Q: The target is a bacterial 2-deoxy-D-gluconate 3-dehydrogenase: MDYKNMMDFRGKSVLITGGTGGIGGELARAFASCGAKVAITGRNMEAAKAVLADCRALNAEACFVSCDLLKTESIPTMVAECIDRLGRIDILCNHAGFNNRKPALEYTESEWDRLLDVDLKAVFFTAAAVARRMVDNGVRGKIINTSSVSSARGHKNLAAYAAAKGGIRQLTKVLAHEWAEYGINVNAVAPGYVVTPQTERYLSDQATRDKLLAHIPLARFGRPCDVAATALFLASEGASYITGQTVFVEGGRLID

The starting binder is a nanobody, numbered sequentially rather than by an antibody scheme: QVQLVESGGALVQPGGSLRLSCAASGFTLSNSFLRWYRQAPGKEREWVAGMNGETGVSSYEDSVKGRFTISRDDARNTVYLQMNSLKPEDTAVYYCNVYRGIDYWGQGTQVTVSS

Predicted complex (target, then binder):
């Protein structure tokens, strides 16, 4: 094993769903800084421009492919376009998702369906579309799904979100088992409270900060780079014997 | 404490030039991604230009390419946006942004291009 060069992703191509900002944007920058070609997907090219520019300024090829993950039938087309642009897909970061915090008794069926369709259903169908292309092209790839601490701890007002993120944990095990024969590793990263543009307002409230930080042994919120570093390792050849696992990146929040 | 302060916004005639400044404190520019955004009234904020603070490699939104130049002065810890051949559609509040694992934003400076 060449331990000093395990994070060399030259010659690798990475697809990142939801890579337009926050943790997804840092995933894109992290792989680009390690020599990978990067494709990010989303609905809005404008949101992607800064991340693409950062990746290119790291001397990486980077592109944007439009996809509405609510339209399951468009997922194989998006994957095909990413392959046309990058040549292949070696690594999938299945990161796209959103949250809708609401008391369980106030949830509508349409709100439930929308969250599950993006945060769970699209994760499965994107993984399947990418894995099919990996198998067909003899690529012994890596798939990293984004779960959450909510997959392991029942927080109030997160019924649909926790169901989706818990589903990702079990899905990761099943897909790892089925795709082991193809040499495809399937793992997940499960962030805790991470400061991003999407969470900044929630985490900036002093009472909320104090309550949340009281339960985090490392006494700070996570940064996008804390999550991206774990994803890089899981995508590396050093992690080739790790499959079906969910790695929690949460500052010790879950240990008690 | 990280702080970004923009200055240099003004009223200019079409075809004119301006240089915007963004003075940074609380960190060095060399380990950051340096960016300019702008927001016209009633529109979403849009990315305009970016630079890798370590290498100086820069890029631009298509509508400003060839007219705008992002640069930095490490001694003054300041990011610049040189804007030439200004057009009425460049009218916006211009925001300095520095990314270093999280985003830091300035308060913005108004640029108005009008005859």
């Amino acid at each position: 094993m060449d331990y000093k060069n395990m994070m060399d992703f030259r010659g690798k191509s990475v697809l990142i769903t939801g890579g337009t900002g926050g943790i997804g944007g840092e995933l894109a920058r992290a792989f680009a800084s390690c020599g990978a070609k990067v494709a990010i997907t989303g609905r809005n090219m404008e949101a992607a421009k800064a991340v693409l520019a950062d990746c290119r300024a790291l001397n990486a090829e980077a592109c944007f492919v439009s996809c509405d993950l609510l339209k399951t039938e468009s997922i194989p087309t998006m994957v095909a376009e990413c392959i046309d642009r990058l040549g292949r897909i070696d690594i999938l970061c299945n990161h796209a998702g959103f949250n809708n915090r609401k008391p369980a008794l106030e949830y509508t069926e349409s709100e439930w369906d929308r969250l599950l369709d993006v945060d769970l259903k699209a994760v499965f169908f994107t993984a399947a579309a990418v894995a099919r292309r990996m198998v067909d092209n003899g690529v012994r790839g890596k798939i990293i799904n984004t779960s959450s601490v909510s997959s392991a701890r029942g927080h109030k007002n997160l019924a649909a979100y926790a169901a989706a993120k818990g589903g990702i944990r079990q899905l990761t095990k099943v897909l790892a088992h089925e795709w082991a024969e193809y040499g495809i590793n399937v793992n997940a990263v499960a962030p805790g409270y991470v400061v991003t543009p999407q969470t900044e307002r929630y985490l900036s409230d002093q009472a909320t900060r104090d309550k949340l930080l009281a339960h985090i042994p490392l006494a700070r919120f996570g940064r996008p780079c804390d999550v991206a570093a774990t994803a890089l390792f899981l995508a590396s050849e050093g992690a080739s014997y790790i499959t079906g696992q969910t790695v929690f990146v949460e500052g010790g929040r879950l240990i008690d | 404490q990280v702080q970004l302060v923009e200055s240099g916004g003004a009223l200019v005639q079409p075809g004119g030039s301006l240089r915007l400044s963004c003075a940074a404190s609380g960190f060095t520019l060399s380990n950051s991604f340096l960016r300019w955004y702008r927001q016209a009234p009633g529109k979403e904020r849009e990315w305009v230009a970016g630079m890798n603070g370590e290498t100086g490699v820069s890029s631009y939104e298509d509508s400003v390419k060839g007219r705008f130049t992002i640069s930095r002065d490490d001694a003054r810890n300041t990011v610049y946006l040189q804007m030439n051949s200004l057009k009425p559609e460049d009218t916006a509040v211009y925001y300095c942004n520095v990314y270093r694992g999280i985003d830091y934003w300035g308060q913005g400076t108004q640029v108005t291009v009008s005859s």

A: All structures and binding effects described here are predictions, and none has been measured.

Q: True or false: compared with the starting design, Y99S is predicted to change binding very little.

A: False; predicted binding deteriorates sharply. Y99, in the binder's CDR3, hydrogen-bonds to the target's E26 and R29 and packs against both. With serine, the binder has no reliably modelled position. Serine keeps a hydroxyl but probably lacks the reach and surface of the ring. The starting design remains the baseline.

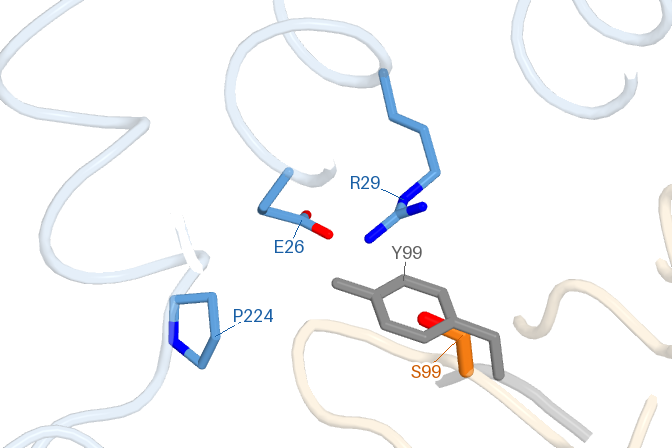
Y99S near target E26, R29 and P224, with the old side chain gray, the new one orange and target residues blue. Dashes in these pictures mark polar contacts in a single prediction; the description keeps to bonds found in a majority of the models.

Q: Choose one label for the predicted effect of V57A with S59D: beneficial, detrimental or neutral.

A: Beneficial. Both swaps lie in CDR2. Binder residue 57 rests on the target's A57 as either valine or alanine. S59 only grazes target A53, whereas D59 packs against it and forms a salt bridge with target R56. The added contact may explain the gain, but this mutant cannot separate the two swaps. Both enter the baseline.

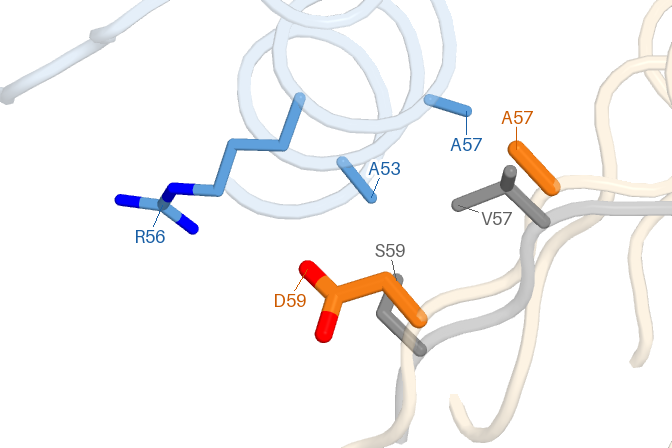
V57A and S59D beside target A53, R56 and A57.

Q: How would you characterise the effect of A57I in the binder?

A: Neutral: predicted binding is essentially unaltered. Isoleucine meets the target's A57 just as alanine does, and elsewhere the binder's E46 comes to rest against the target's E46. The extra bulk seems tolerated but unrewarded, so the baseline keeps alanine.

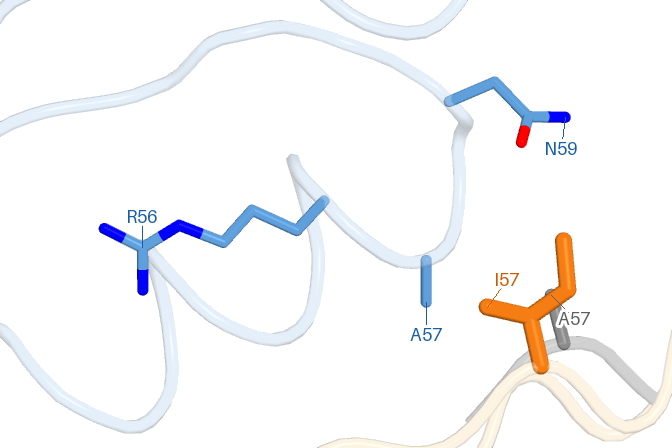
Binder swap A57I with target R56, A57 and N59.

Q: Does the mutant with R35T and G101D represent an improvement?

A: No, a large predicted regression. R35, in CDR1, packs on target A50 and forms a salt bridge with D54, though it also sits near the target's similarly charged R29. G101, in CDR3, just brushes target P224. The mutant yields no dependable complex. Losing the salt bridge could be responsible, as could adding a charge in place of flexible glycine. Neither swap is kept.

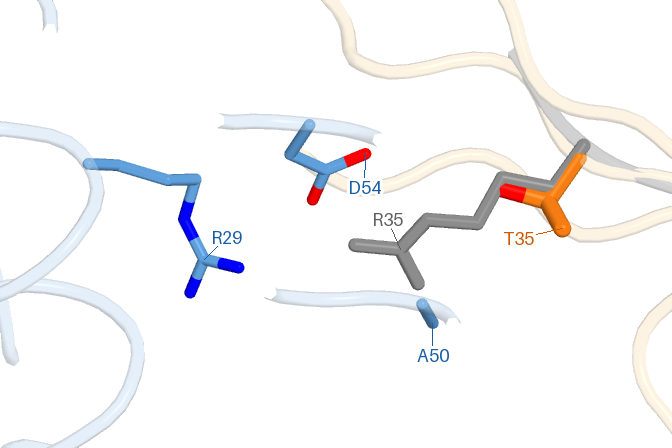
R35T laid onto the earlier design's pose, near target R29, A50 and D54.

Q: True or false: N52V leaves predicted binding much as it is in the baseline.

A: False; it falls steeply. N52, in CDR2, lies against the target's A57 and hydrogen-bonds to its backbone. Valine's side chain cannot make that bond, which may be why the binder finds no convincing placement. Asparagine stays.

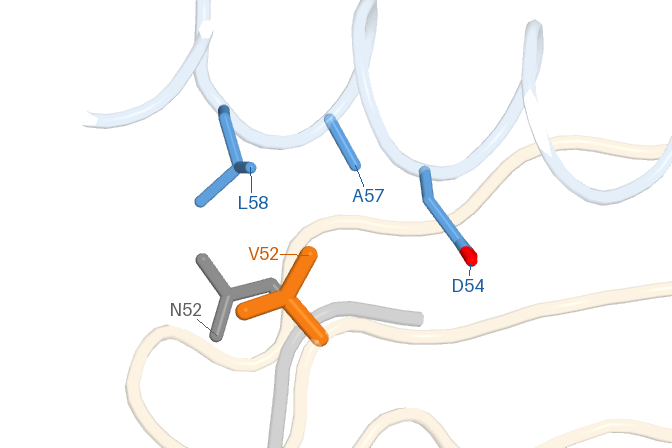
N52V beside target D54, A57 and L58.

Q: Is Y99D expected to be beneficial, detrimental or neutral?

A: Strongly detrimental. Aspartate forms a salt bridge with target R29, but gives up tyrosine's hydrogen bond to E26 and its packing on both residues. It also brings a negative charge close to target D54. One ion pair seems poor compensation with acidic neighbours nearby, and the swap is dropped.

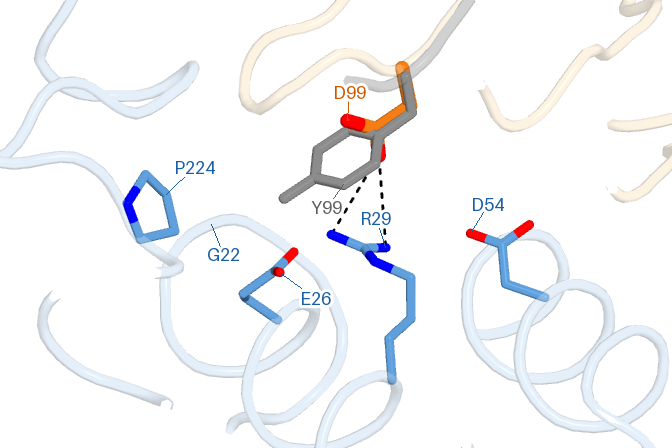
Y99D among target G22, E26, R29, D54 and P224.

Q: Characterise the effect of R35N on binding.

A: Unfavourable: predicted binding suffers greatly, and the complex becomes uncertain. Asparagine is neutral and much shorter than arginine, so it may be unable to replace the contacts with target A50 and D54. Here a swap at position 35 does the damage alone. The baseline is unchanged.

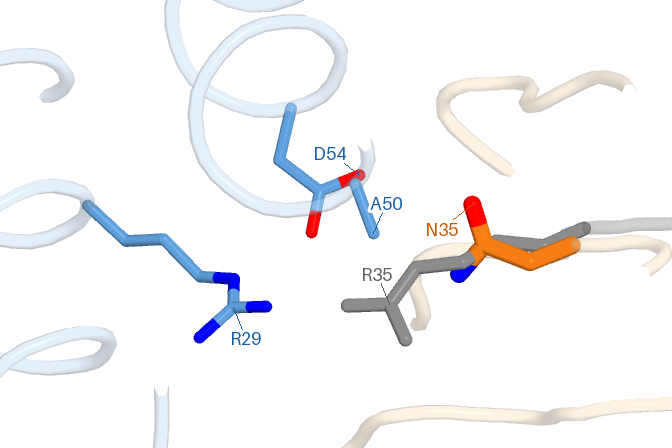
R35N near target R29, A50 and D54.

Q: Is the N52D mutant an improvement?

A: No, it is predicted to be far worse, with no trustworthy binding arrangement. Aspartate has nearly asparagine's shape, but carries a charge and cannot donate a side-chain hydrogen bond. Together with the valine result, this suggests that the backbone of target A57 needs a donor. N52 is retained.

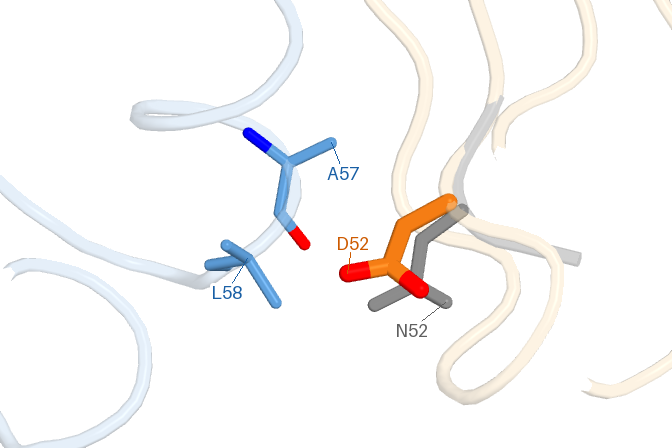
N52D laid onto the earlier design's pose, beside target A57 and L58.

Q: True or false: Y99I makes little difference to predicted binding.

A: False; binding deteriorates in the model. Isoleucine loses tyrosine's hydrogen bonds and makes only glancing contact with target E26 and R29. Binder I102 gains packing on target R223, but the framework's W47 loses its backbone hydrogen bond to target E46. Hydrophobic bulk alone appears insufficient, so tyrosine stays.

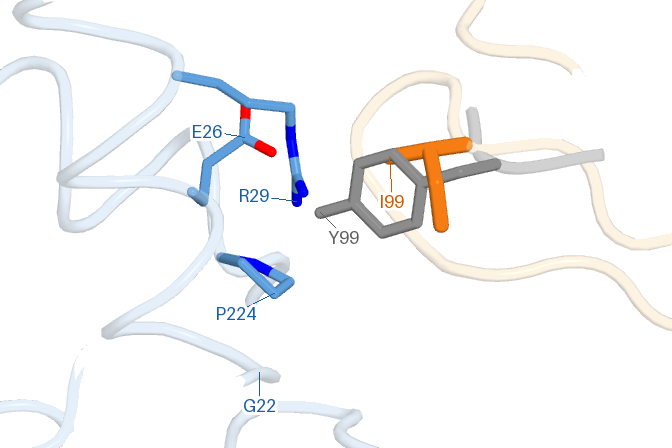
Y99I with target G22, E26, R29 and P224.

Q: Which label fits R35H: beneficial, detrimental or neutral?

A: Beneficial, by prediction. Histidine replaces the salt bridge to target D54 with a hydrogen bond and gives up the packing on A50. The like-charge encounter with target R29 disappears, and the two E46 residues, binder's and target's, pack together. Asparagine also removes the charge yet fares badly, so the likely advantage is easing repulsion while still engaging D54. H35 joins the baseline.

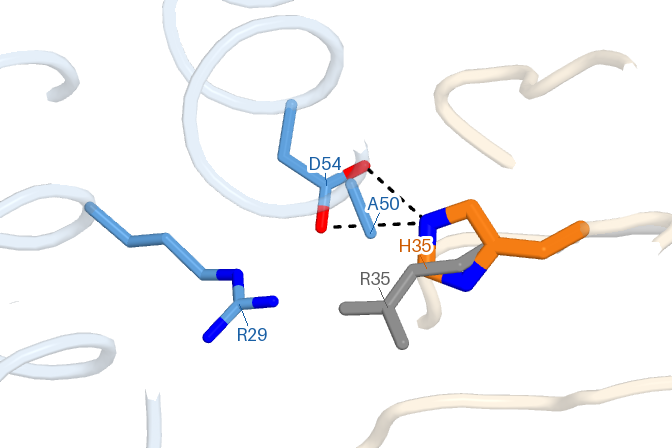
R35H near target R29, A50 and D54.

Q: With H35 in place, how would you characterise Y99I?

A: Unfavourable: predicted binding suffers. Isoleucine preserves packing on target R29 but loses the hydrogen bonds to E26 and R29. Elsewhere, binder G101 gains a backbone hydrogen bond with target C225, and binder E61 packs on target K49 while nearing the like-charged target E46. Binder D59 loses its salt bridge to R56. The missing tyrosine hydrogen bonds are common to both backgrounds and are a plausible cause. The swap is discarded.

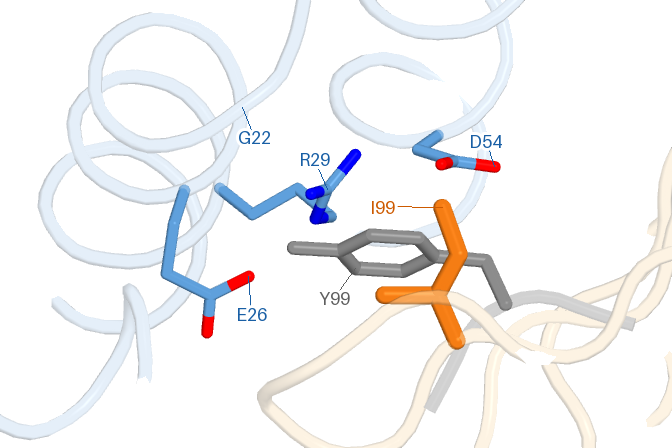
Y99I with target G22, E26, R29 and D54.

Q: Does H35Q improve on the baseline?

A: No, it is a severe predicted regression. Histidine's hydrogen bond to target D54 gives way to a complex that cannot be modelled with confidence. Glutamine can donate hydrogen bonds too, so polarity is apparently not enough; the compact ring may hold its donor in a better position. H35 remains.

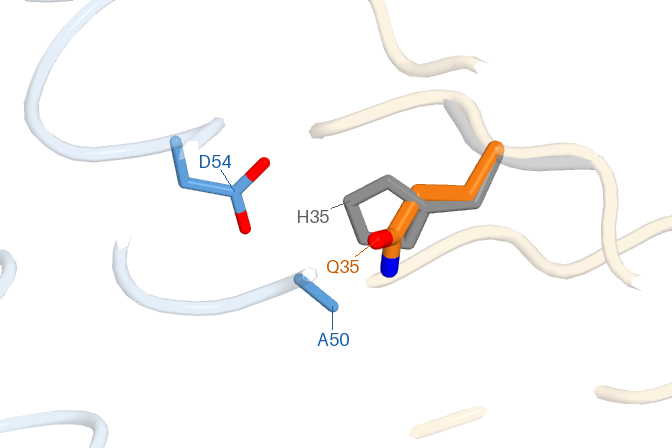
H35Q laid onto the earlier design's pose, near target A50 and D54.

Q: True or false: H35Y hardly changes predicted binding.

A: False; it drops heavily, and the binder has no clear placement. Tyrosine offers both a ring and a donor, but it is longer than histidine and may not fit while bonding to target D54. The baseline keeps histidine.

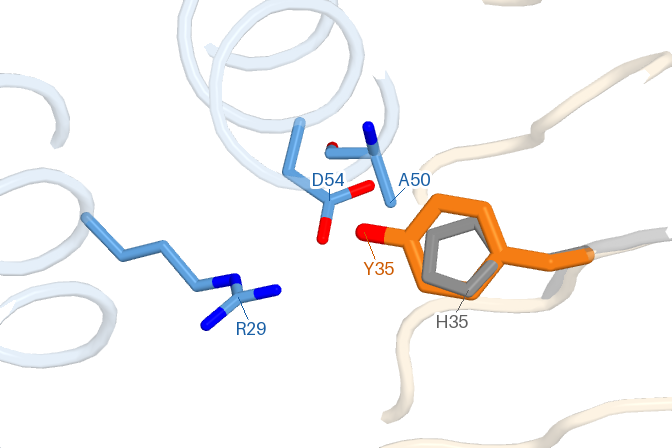
H35Y laid onto the earlier design's pose, near target R29, A50 and D54.

Q: Would you label D59V beneficial, detrimental or neutral?

A: Beneficial in the prediction. Aspartate packs on target A53 and pairs with R56. Valine surrenders that salt bridge but packs on A53, R56 and A57 of the target. Two alanines and the hydrocarbon stretch of an arginine make a largely nonpolar patch, and covering it seems worth more than the ion pair. V59 is carried forward.

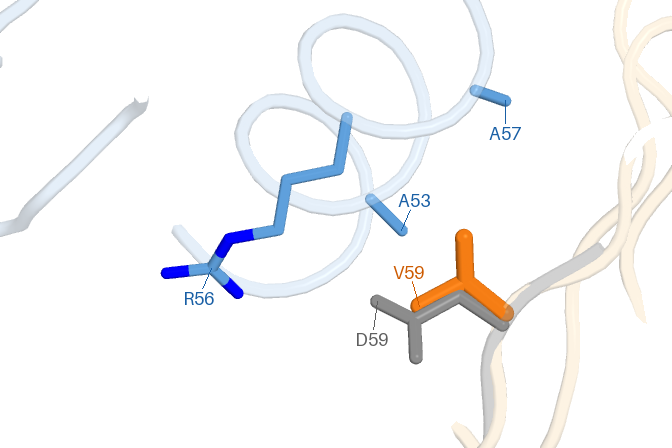
D59V against target A53, R56 and A57.

Q: Characterise the effect of F33I.

A: Very unfavourable: predicted binding suffers, and no reliable complex emerges. F33, in CDR1, lies against target R29, D54 and L58. Isoleucine is also hydrophobic, but its smaller, branched shape probably cannot span them as a flat ring does. Phenylalanine stays.

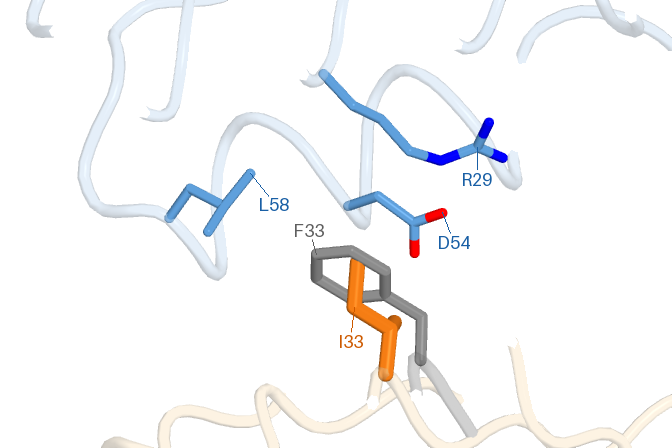
F33I near target R29, D54 and L58.

Q: Does combining F33N and G101L give an improvement?

A: No, a predicted regression. N33 still touches target D54 but loses R29 and L58. L101 packs on target R223, where glycine only skimmed P224, and binder N52 loses its hydrogen bond to the backbone of target A57. Losing the ring may contribute, as with F33I, but the two swaps' effects cannot be separated. Neither is kept.

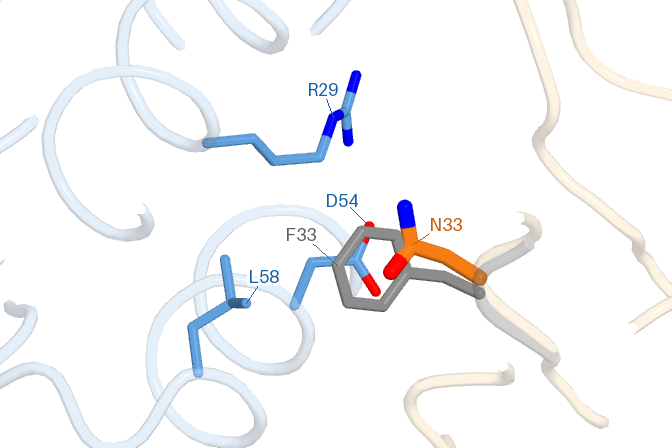
F33N near target R29, D54 and L58.

Q: Which design comes out best overall?

A: The one carrying R35H, V57A and S59V, the last reached by way of aspartate. It is predicted to bind far better than the start, with a confidently modelled interface. Its sequence is: QVQLVESGGALVQPGGSLRLSCAASGFTLSNSFLHWYRQAPGKEREWVAGMNGETGASVYEDSVKGRFTISRDDARNTVYLQMNSLKPEDTAVYYCNVYRGIDYWGQGTQVTVSS

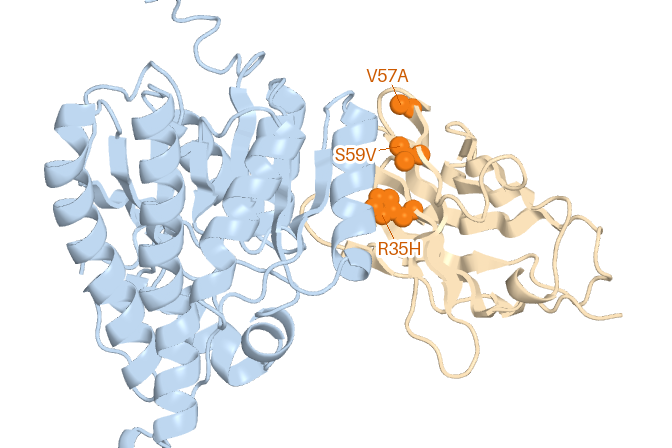
The final complex, with the target pale blue, the binder pale orange and side chains that differ from the start as orange spheres.

Q: What does this target want from a binder?

A: The predictions favour aromatic rings and precisely placed hydrogen bonds against its helices. Binder Y99 packs on and bonds to target E26 and R29, while F33 spans R29, D54 and L58. Position 35 does best with histidine bonding to D54, and position 52 with asparagine bonding to the backbone of target A57. Position 59 prefers nonpolar valine over aspartate against A53, R56 and A57, while binder position 57 accepts alanine or isoleucine.

Other contacts in the final model are untested by swaps: binder W47 packs on target K49, A50 and A53 and makes a backbone hydrogen bond to E46, binder E61 pairs with K49, and binder I102 rests on V195.

The predictions argue against removing the rings at 33 and 99, losing the donor at 52, or putting asparagine, glutamine or tyrosine at 35. Nor do they reward salt bridges for their own sake: at 35 and 59, the favoured side chains do without them.